Q: The target is a CENP-V/GFA domain-containing protein from leotiomyceta: MPMLVHPLLLRPITPFLIYRPSLVGKSYSNIFTTTANTRTQTSGRKLDGSCQCGAVEFTLQSHTPVPYQLCACSICRKVGGYSGSVNLGGIAESLQILKGKDAIKKYKAIKDRGKPNESMCSSERSFCSNCSTMLWLWDNHFPELVHPFASAIDTDLPVPDEMVCILEDSKPAWVRWPEGKKTVYKQYGDSLEGWHKKKGLFVD

The starting binder is a nanobody, numbered sequentially along its chain: DVQLQASGGGSVQAGGSLRLSCVASQNTGDFYFVGWYRQVPGSQRERVALIIGSLIFYAGSVEGRFTISRDNAKNSIYLQMNNLKPEDSAVYYCRAYDGRGYWGQGTQVTVSS

Co-folded model of the target and the binder:
């Protein structure tokens, strides 16, 4: 469950839309026009993403683009491969699906599958139905955020100086953590926003 | 199974204070986030305050007046509510989240003008 929630909650959501006042039934020759405000200068960094087969293409803005956190929980390993997955943070309202909207399907993982307290996770994993590429997570607990899979991002991402490895309690012994400098948590570490800010890497 | 026990609600006049407490059946550090939501009849529960790692979120309507804290050794989460307004009247629920959401049984807060 470690990639389910990425709080950008301490950042106020800056309005990104510039509205032109509509003066219904009036001549435009003497109306004021609402210019696009500074939101055309991006809040965060633009990320481009796609699926492996090319059917899906998307973009979004990210305050937290460093791919530093690797989750090895069983859900992340079953849907993301050998060592799990790395997710980034993103601004949900900035997400634009440029191509292949009809190819995108959603999946809610099952926590504690086969146990008495089995239940569905609140997060939705969106994926390409043609090639199975995992694209992003979204969770209604944080509707303002979206969490793209780093593996779906085509934009060159910053290289982290160190990794954070989470959910070690769920990692089987045959999975090895990446070499080099790292911090390992049995469960969860800091939020994506908290880590980026502490490192001076948060993108305004 | 995770259990959350909330307490500390009550009636108070506008401008007053209340402190809510929530005790979890396990260490609160094992969750991705913990916090408080509130609900007015006929509406969805809304986030009030969350602790997520080193970060604390507050809803804009309560920022500066409410303070969330926790004591992991006591498995407890707190909400100090100062300068209460009638619009703060609601049932307050503590919540813990680890990919699955857990709710306490709400505690009523009533603020009279």
């Amino acid at each position: 469950m470690p990639m389910l929630v990425h709080p950008l909650l301490l950042r106020p959501i800056t309005p990104f839309l510039i509205y032109r006042p509509s003066l219904v039934g009036k001549s435009y020759s003497n109306i004021f026009t609402t210019t696009a405000n500074t939101r055309t200068q991006t809040s965060g960094r633009k990320l481009d993403g796609s699926c492996q087969c090319g059917a899906v293409e998307f973009t979004l803005q990210s305050h937290t683009p460093v791919p530093y956190q690797l989750c090895a929980c069983s859900i992340c390993r079953k849907v993301g491969g050998y060592s799990g997955s790395v997710n980034l943070g993103g601004i949900a309202e900035s997400l634009q699906i440029l191509k292949g909207k009809d190819a995108i399907k959603k999946y809610k993982a099952i926590k504690d599958r086969g146990k008495p307290n089995e239940s569905m996770c609140s997060s939705e994993r969106s994926f390409c139905s043609n090639c199975s590429t995992m694209l992003w997570l979204w969770d209604n607990h944080f509707p303002e955020l979206v969490h793209p899979f780093a593996s779906a991002i085509d934009t060159d991402l910053p290289v982290p100086d160190e990794m954070v490895c989470i959910l070690e309690d769920s990692k089987p012994a045959w999975v090895r953590w990446p070499e080099g400098k790292k911090t390992v948590y049995k469960q969860y570490g800091d939020s994506l926003e908290g880590w980026h800010k502490k490192k001076g890497l948060f993108v305004d | 199974d995770v259990q959350l026990q909330a307490s500390g609600g009550g009636s108070v006049q506008a401008g007053g204070s209340l402190r809510l407490s929530c005790v979890a059946s396990q260490n609160t550090g094992d969750f991705y986030f913990v916090g408080w939501y509130r609900q007015v009849p006929g509406s969805q529960r809304e986030r009030v305050a969350l602790i997520i790692g080193s970060l604390i979120f507050y809803a804009g309507s309560v920022e500066g007046r409410f303070t969330i804290s926790r004591d992991n050794a006591k498995n407890s989460i707190y909400l100090q509510m100062n300068n209460l307004k009638p619009e703060d009247s609601a049932v307050y629920y503590c919540r813990a989240y680890d990919g699955r959401g857990y709710w306490g049984q709400g505690t009523q807060v009533t603020v009279s003008s």

Where do they meet?

A: Every structure and binding effect here is predicted by computation, not measured. The site is mostly loops. Binder F33, L50 and I52 gather around target F142, while binder R95 and Y97 meet target H141. Binder S54 hydrogen-bonds to target D190, and binder R100 pairs with target D112.

Q: Binder D30 in CDR1 grazes target Q187 and Y188, and R95 in CDR3 hydrogen-bonds to target H141. Is D30->N/R95->N neutral for binding?

A: No, it is predicted to be beneficial, and becomes the baseline. Binder N30 keeps the same faint contacts, and N95 only brushes H141. The pose shifts: binder Y97, D98 and R100 gain packing on target D139, K111 and S119 respectively, though Y97 loses its bond to target S122. Removing the long arginine may let CDR3 settle, but neither substitution is tested alone.

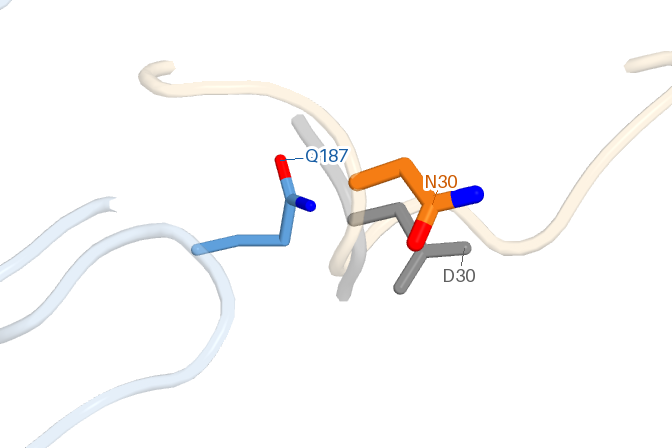
Binder D30->N near target Q187, with the old side chain gray, the new one orange and the target blue. The close-ups each come from a single predicted structure, whose polar contacts are dashed; some don't hold up in repeat predictions, and the text doesn't count them.

Q: In CDR2, S54 bonds to target D190, and L55 rests on target P7, E193 and G194. Is S54->R/L55->I favourable or unfavourable?

A: Strongly unfavourable in the prediction, with no reliable pose. Although arginine complements the charge of D190, it may be too long to reproduce serine's close hydrogen bond.

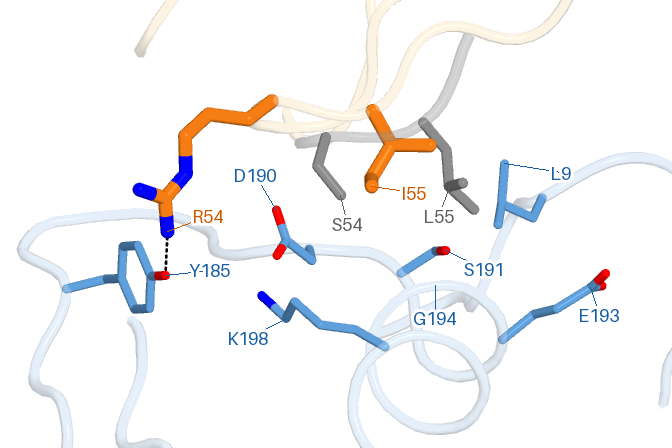
S54->R/L55->I near target D190, E193 and G194.

Q: Binder G29 grazes target Q187. Binder R100 forms a salt bridge with target D112, bonds to N117 and S119, and lies against K111 and M120. Does G29->N/R100->K bind more tightly or loosely than the baseline?

A: Much more loosely, as modelled. The pose moves, binder N29 finds no stable partner, and K100 holds only target S119. Positive charge alone apparently cannot replace arginine's branched hydrogen-bonding tip.

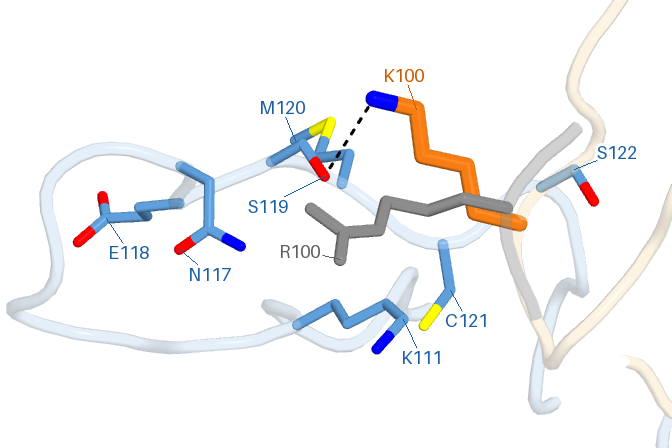
R100->K beside target K111, N117 and S119.

Q: Binder L55 touches target P7, E193 and G194, while Y97 packs against target V5 and H141 and bonds to D139. Is L55->F/Y97->G neutral?

A: No, it is predicted to be very detrimental, and its placement is uncertain. Glycine removes both ring and hydroxyl, probably leaving a gap beside H141.

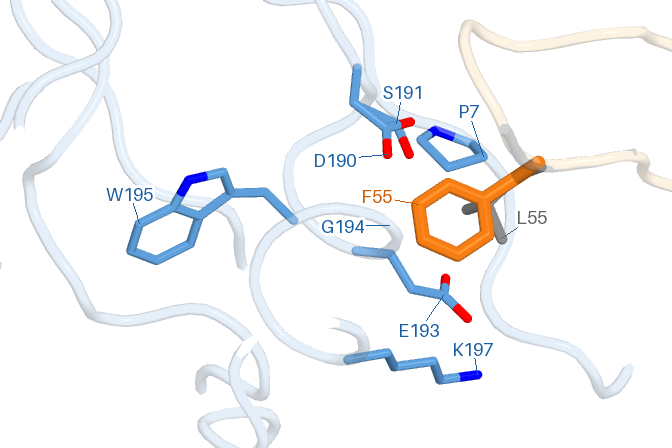
L55->F overlaid on the baseline pose near target P7, E193 and G194.

Q: Beside Y97 and its bond to target D139, binder D98 forms a salt bridge with target K111. Is Y97->K/D98->I favourable or unfavourable?

A: Highly unfavourable by prediction, with no dependable new contacts. Isoleucine cannot pair with the charge of K111, and lysine is probably a poor substitute for a flat ring.

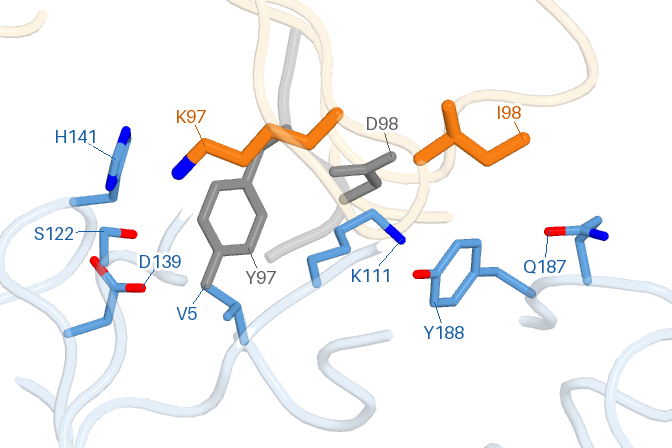
Y97->K/D98->I overlaid on the baseline pose near target K111, D139 and H141.

Q: Binder Y32 lies against target V5 and Y188 and bonds to the V5 backbone, while Y102 skims target K111. Is the Y32->E/Y102->R mutant tighter or looser?

A: It is expected to be far looser, and no clear pose emerges. Glutamate may forfeit aromatic packing, and arginine may repel K111.

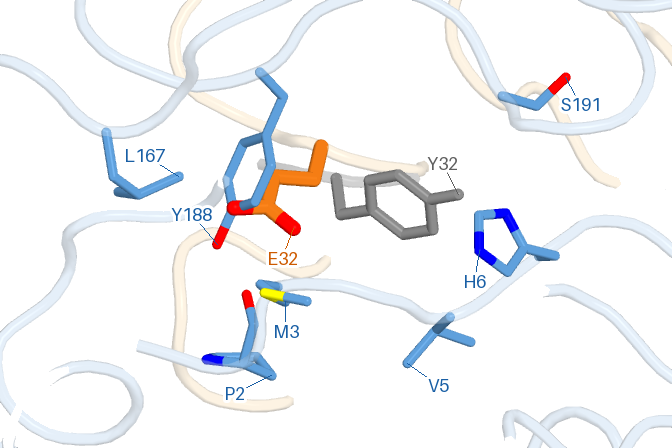
Y32->E overlaid on the baseline pose near target V5 and Y188.

Q: S54->K/R100->G replaces the binder's partners for target D190 and D112. Is that neutral?

A: No, the computed effect is severely detrimental, with no trustworthy pose. Both positions have featured in earlier losses, which suggests their polar contacts are hard to replace.

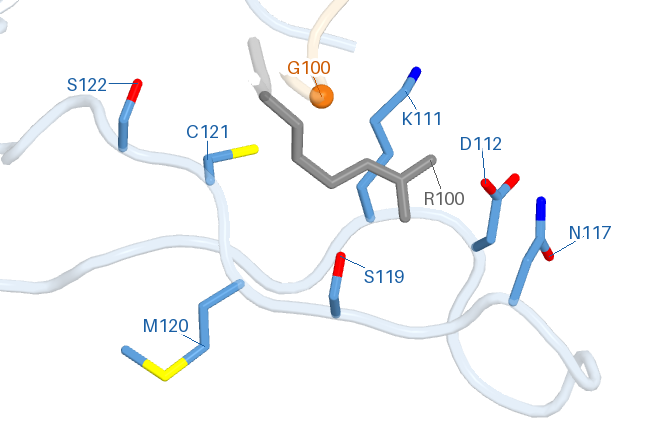
R100->G overlaid on the baseline pose near target D112, N117 and S119.

Q: In CDR2, I52 sits against target P7 and F142, and G53 lightly touches target G189, D190 and S191. Is I52->F/G53->S favourable or unfavourable?

A: Very unfavourable, according to the prediction, and the binder cannot be placed reliably. Both substitutions add bulk where there may be little room.

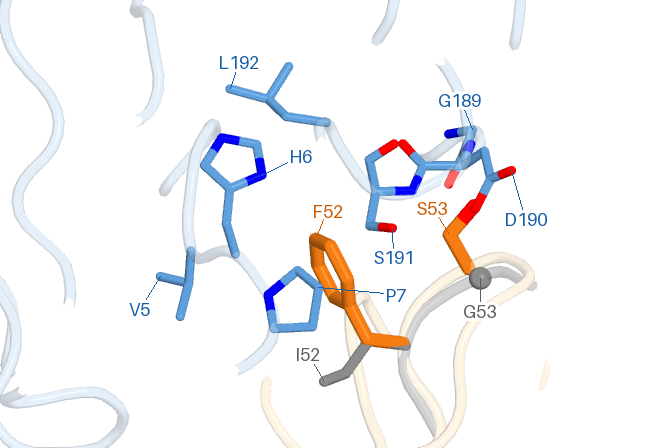
I52->F/G53->S overlaid on the baseline pose near target P7, G189 and D190.

Q: Binder F33 contacts target V5, H141 and F142, and Y97 contacts target V5, D139 and H141. Does F33->L/Y97->R tighten or loosen binding?

A: It greatly loosens predicted binding, leaving the pose unresolved. The target's H141 and F142 patch seems to prefer aromatic partners, even with an acid nearby for arginine.

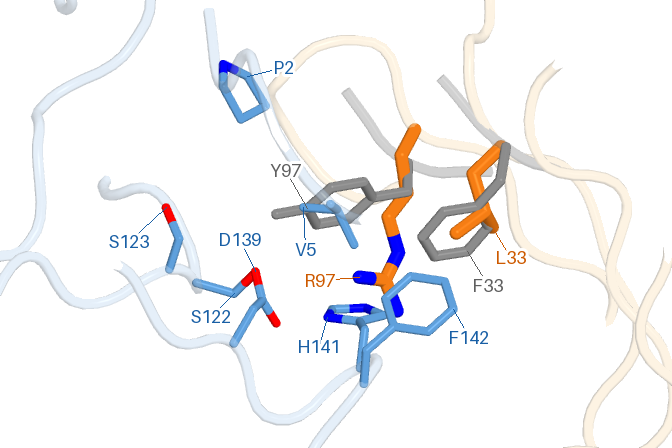
F33->L/Y97->R overlaid on the baseline pose near target D139, H141 and F142.

Q: F57 and Y58 in CDR2 make no lasting contact with the target. Is F57->Y/Y58->W neutral?

A: No, it is modelled as beneficial, and both substitutions join the baseline. In a shifted pose, Y57 packs against target N30 and hydrogen-bonds to S191, while W58 meets target F16 and I18. Binder L55 leaves target E193. The added hydroxyl and larger ring plausibly extend the interface, though their contributions cannot be separated.

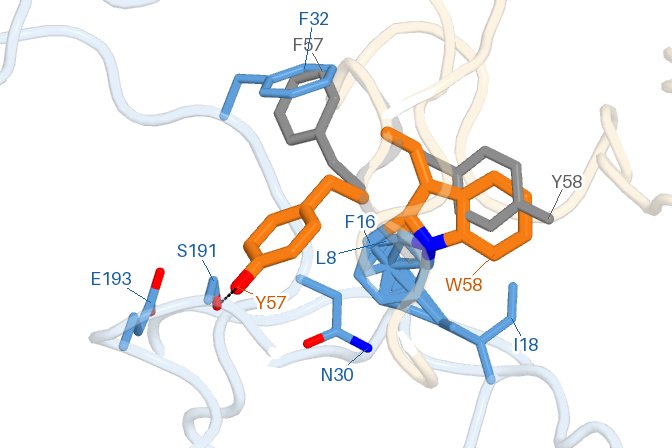
F57->Y/Y58->W near target F16, I18, N30 and S191, with the old binder overlaid on the new pose.

Q: Binder Y32 now rests on target Y188, and L55 on target G194. Is Y32->D/L55->R favourable or unfavourable?

A: Markedly unfavourable in the model, with no settled pose. As with glutamate earlier, an acid at binder position 32 may lose useful ring packing.

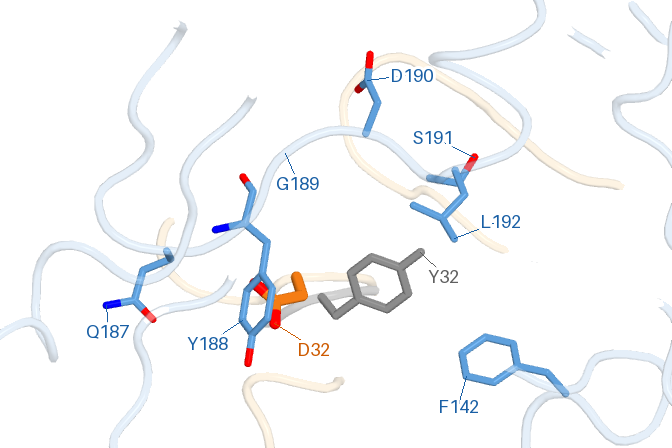
Y32->D overlaid on the baseline pose near target F142, Y188 and D190.

Q: With binder L55 on target G194 and N95 just brushing target H141, is L55->A/N95->P tighter or looser?

A: Tighter, by prediction, so it becomes the baseline. A55 only grazes target N30, and P95 has no stable contact. As the pose shifts, binder R47 bonds to the target H141 backbone, I52 packs against target F142, and E63 against target I31. Binder D98 and R100 lose packing on target K111 and M120 respectively. The benefit looks indirect, perhaps from less bulk in CDR2 or a stiffer CDR3 base.

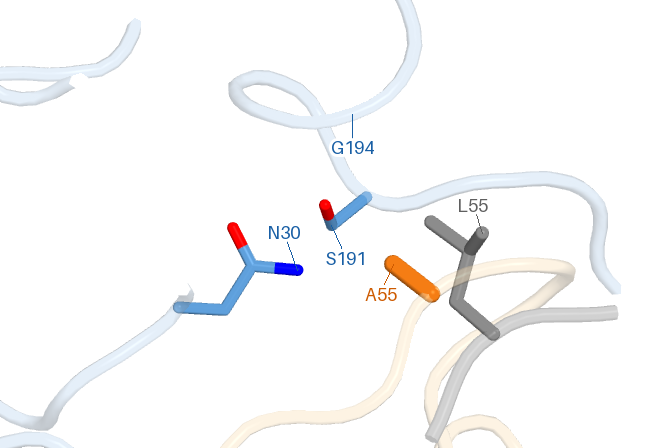
L55->A near target N30, S191 and G194.

Q: Binder F31 skims target Y188, and G53 skims target G189 and D190. Is F31->I/G53->I neutral?

A: No, it is computed to be highly detrimental, without a credible pose. Position 53 may need glycine's small size or backbone freedom.

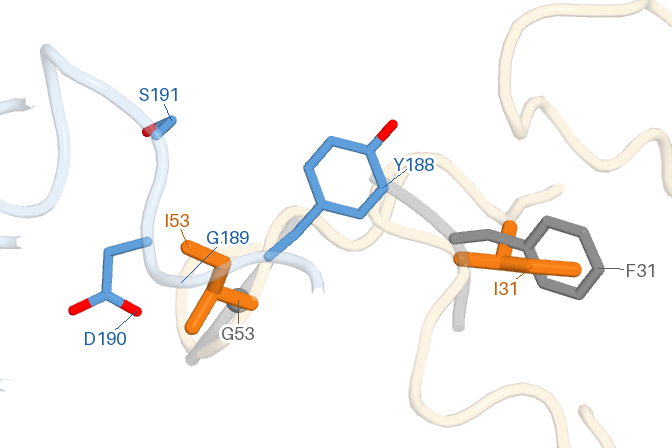
F31->I/G53->I overlaid on the baseline pose near target Y188, G189 and D190.

Q: Binder D98 pairs with target K111 and contacts Y188, while the G99 backbone bonds to target S122. Is D98->M/G99->A favourable or unfavourable?

A: The prediction is strongly unfavourable, and the new contacts are uncertain. Methionine cannot form the salt bridge, and alanine may distort the turn against S122.

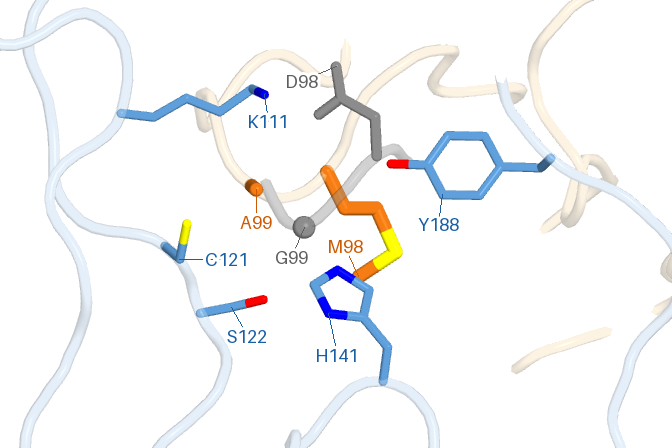
D98->M/G99->A overlaid on the baseline pose near target K111, S122 and Y188.

Q: Binder Y32 nestles among target F142, Y188 and S191, with G53 grazing target G189 and D190. Is Y32->F/G53->A tighter or looser?

A: Far looser, as predicted, with no convincing pose. Every mutant replacing G53 fares badly, so even a methyl may be too much, although the lost tyrosine hydroxyl could also matter.

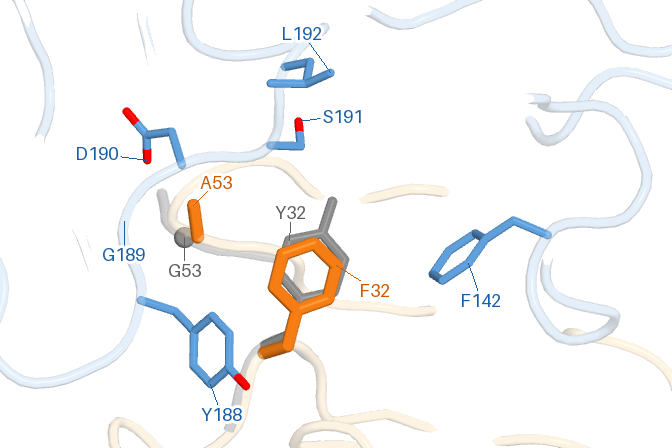
Y32->F/G53->A overlaid on the baseline pose near target F142, Y188 and S191.

Q: Binder F31 lightly touches target Y188, and S54 bonds to target D190 through backbone and side chain. Is F31->M/S54->K neutral?

A: No, it is expected to be very detrimental. M31 still grazes Y188, but K54 loses the bonds to D190. The pose moves, costing binder I56 its backbone bond to target N30, and D98 its packing on target Y188. Losing serine is the likelier cause.

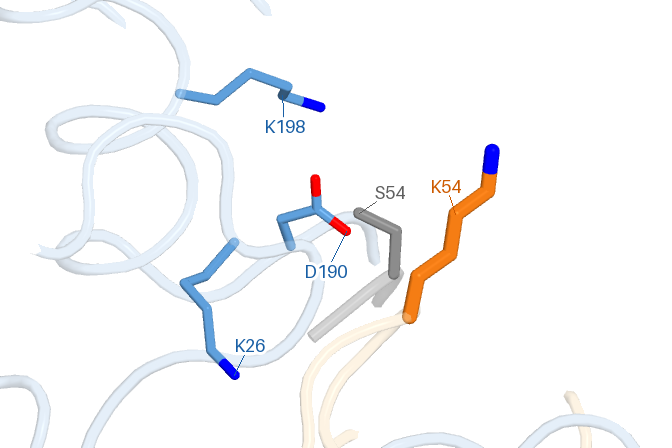
S54->K near target K26, D190 and K198.

Q: Which design is best overall?

A: The one carrying D30->N/L55->A/F57->Y/Y58->W/R95->P. It is predicted to bind far better than the start, with a confidently modelled interface: DVQLQASGGGSVQAGGSLRLSCVASQNTGNFYFVGWYRQVPGSQRERVALIIGSAIYWAGSVEGRFTISRDNAKNSIYLQMNNLKPEDSAVYYCPAYDGRGYWGQGTQVTVSS

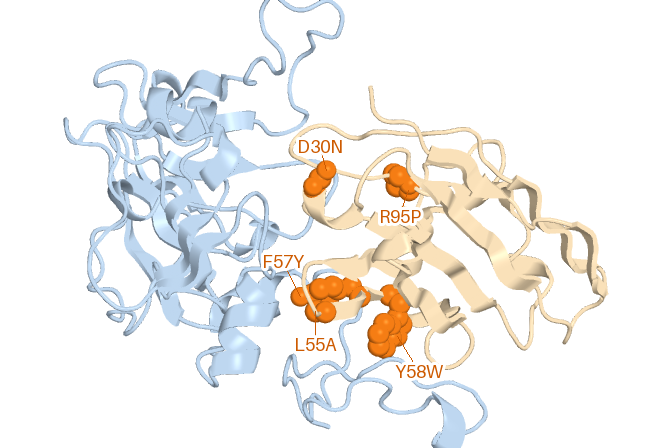
The final complex, with the target pale blue, the binder pale orange and side chains that differ from the start as orange spheres.

Q: What does this target want from a binder?

A: The predictions favour an aromatic and hydrophobic centre, with binder Y32, F33, L50, I52 and Y97 around target H141 and F142. Around it they favour closely matched polar groups: binder S54 for target D190, the Y97 hydroxyl for target D139, acidic D98 for target K111, and R47 and R100 for target E144 and D112 respectively.

They also favour an extended CDR2 edge, where Y57 bonds to target S191 and the W58 backbone ends up paired with target N30 and F32. Alanine at binder 55 and proline at 95 suit this pose together.

They disfavour side chains at binder G53 and possibly G99, long basic residues at 54, acids at 32, and loss of the ring at 97, the acid at 98 or the arginine at 100. Since the substitutions all come in pairs, each single-position preference remains an inference.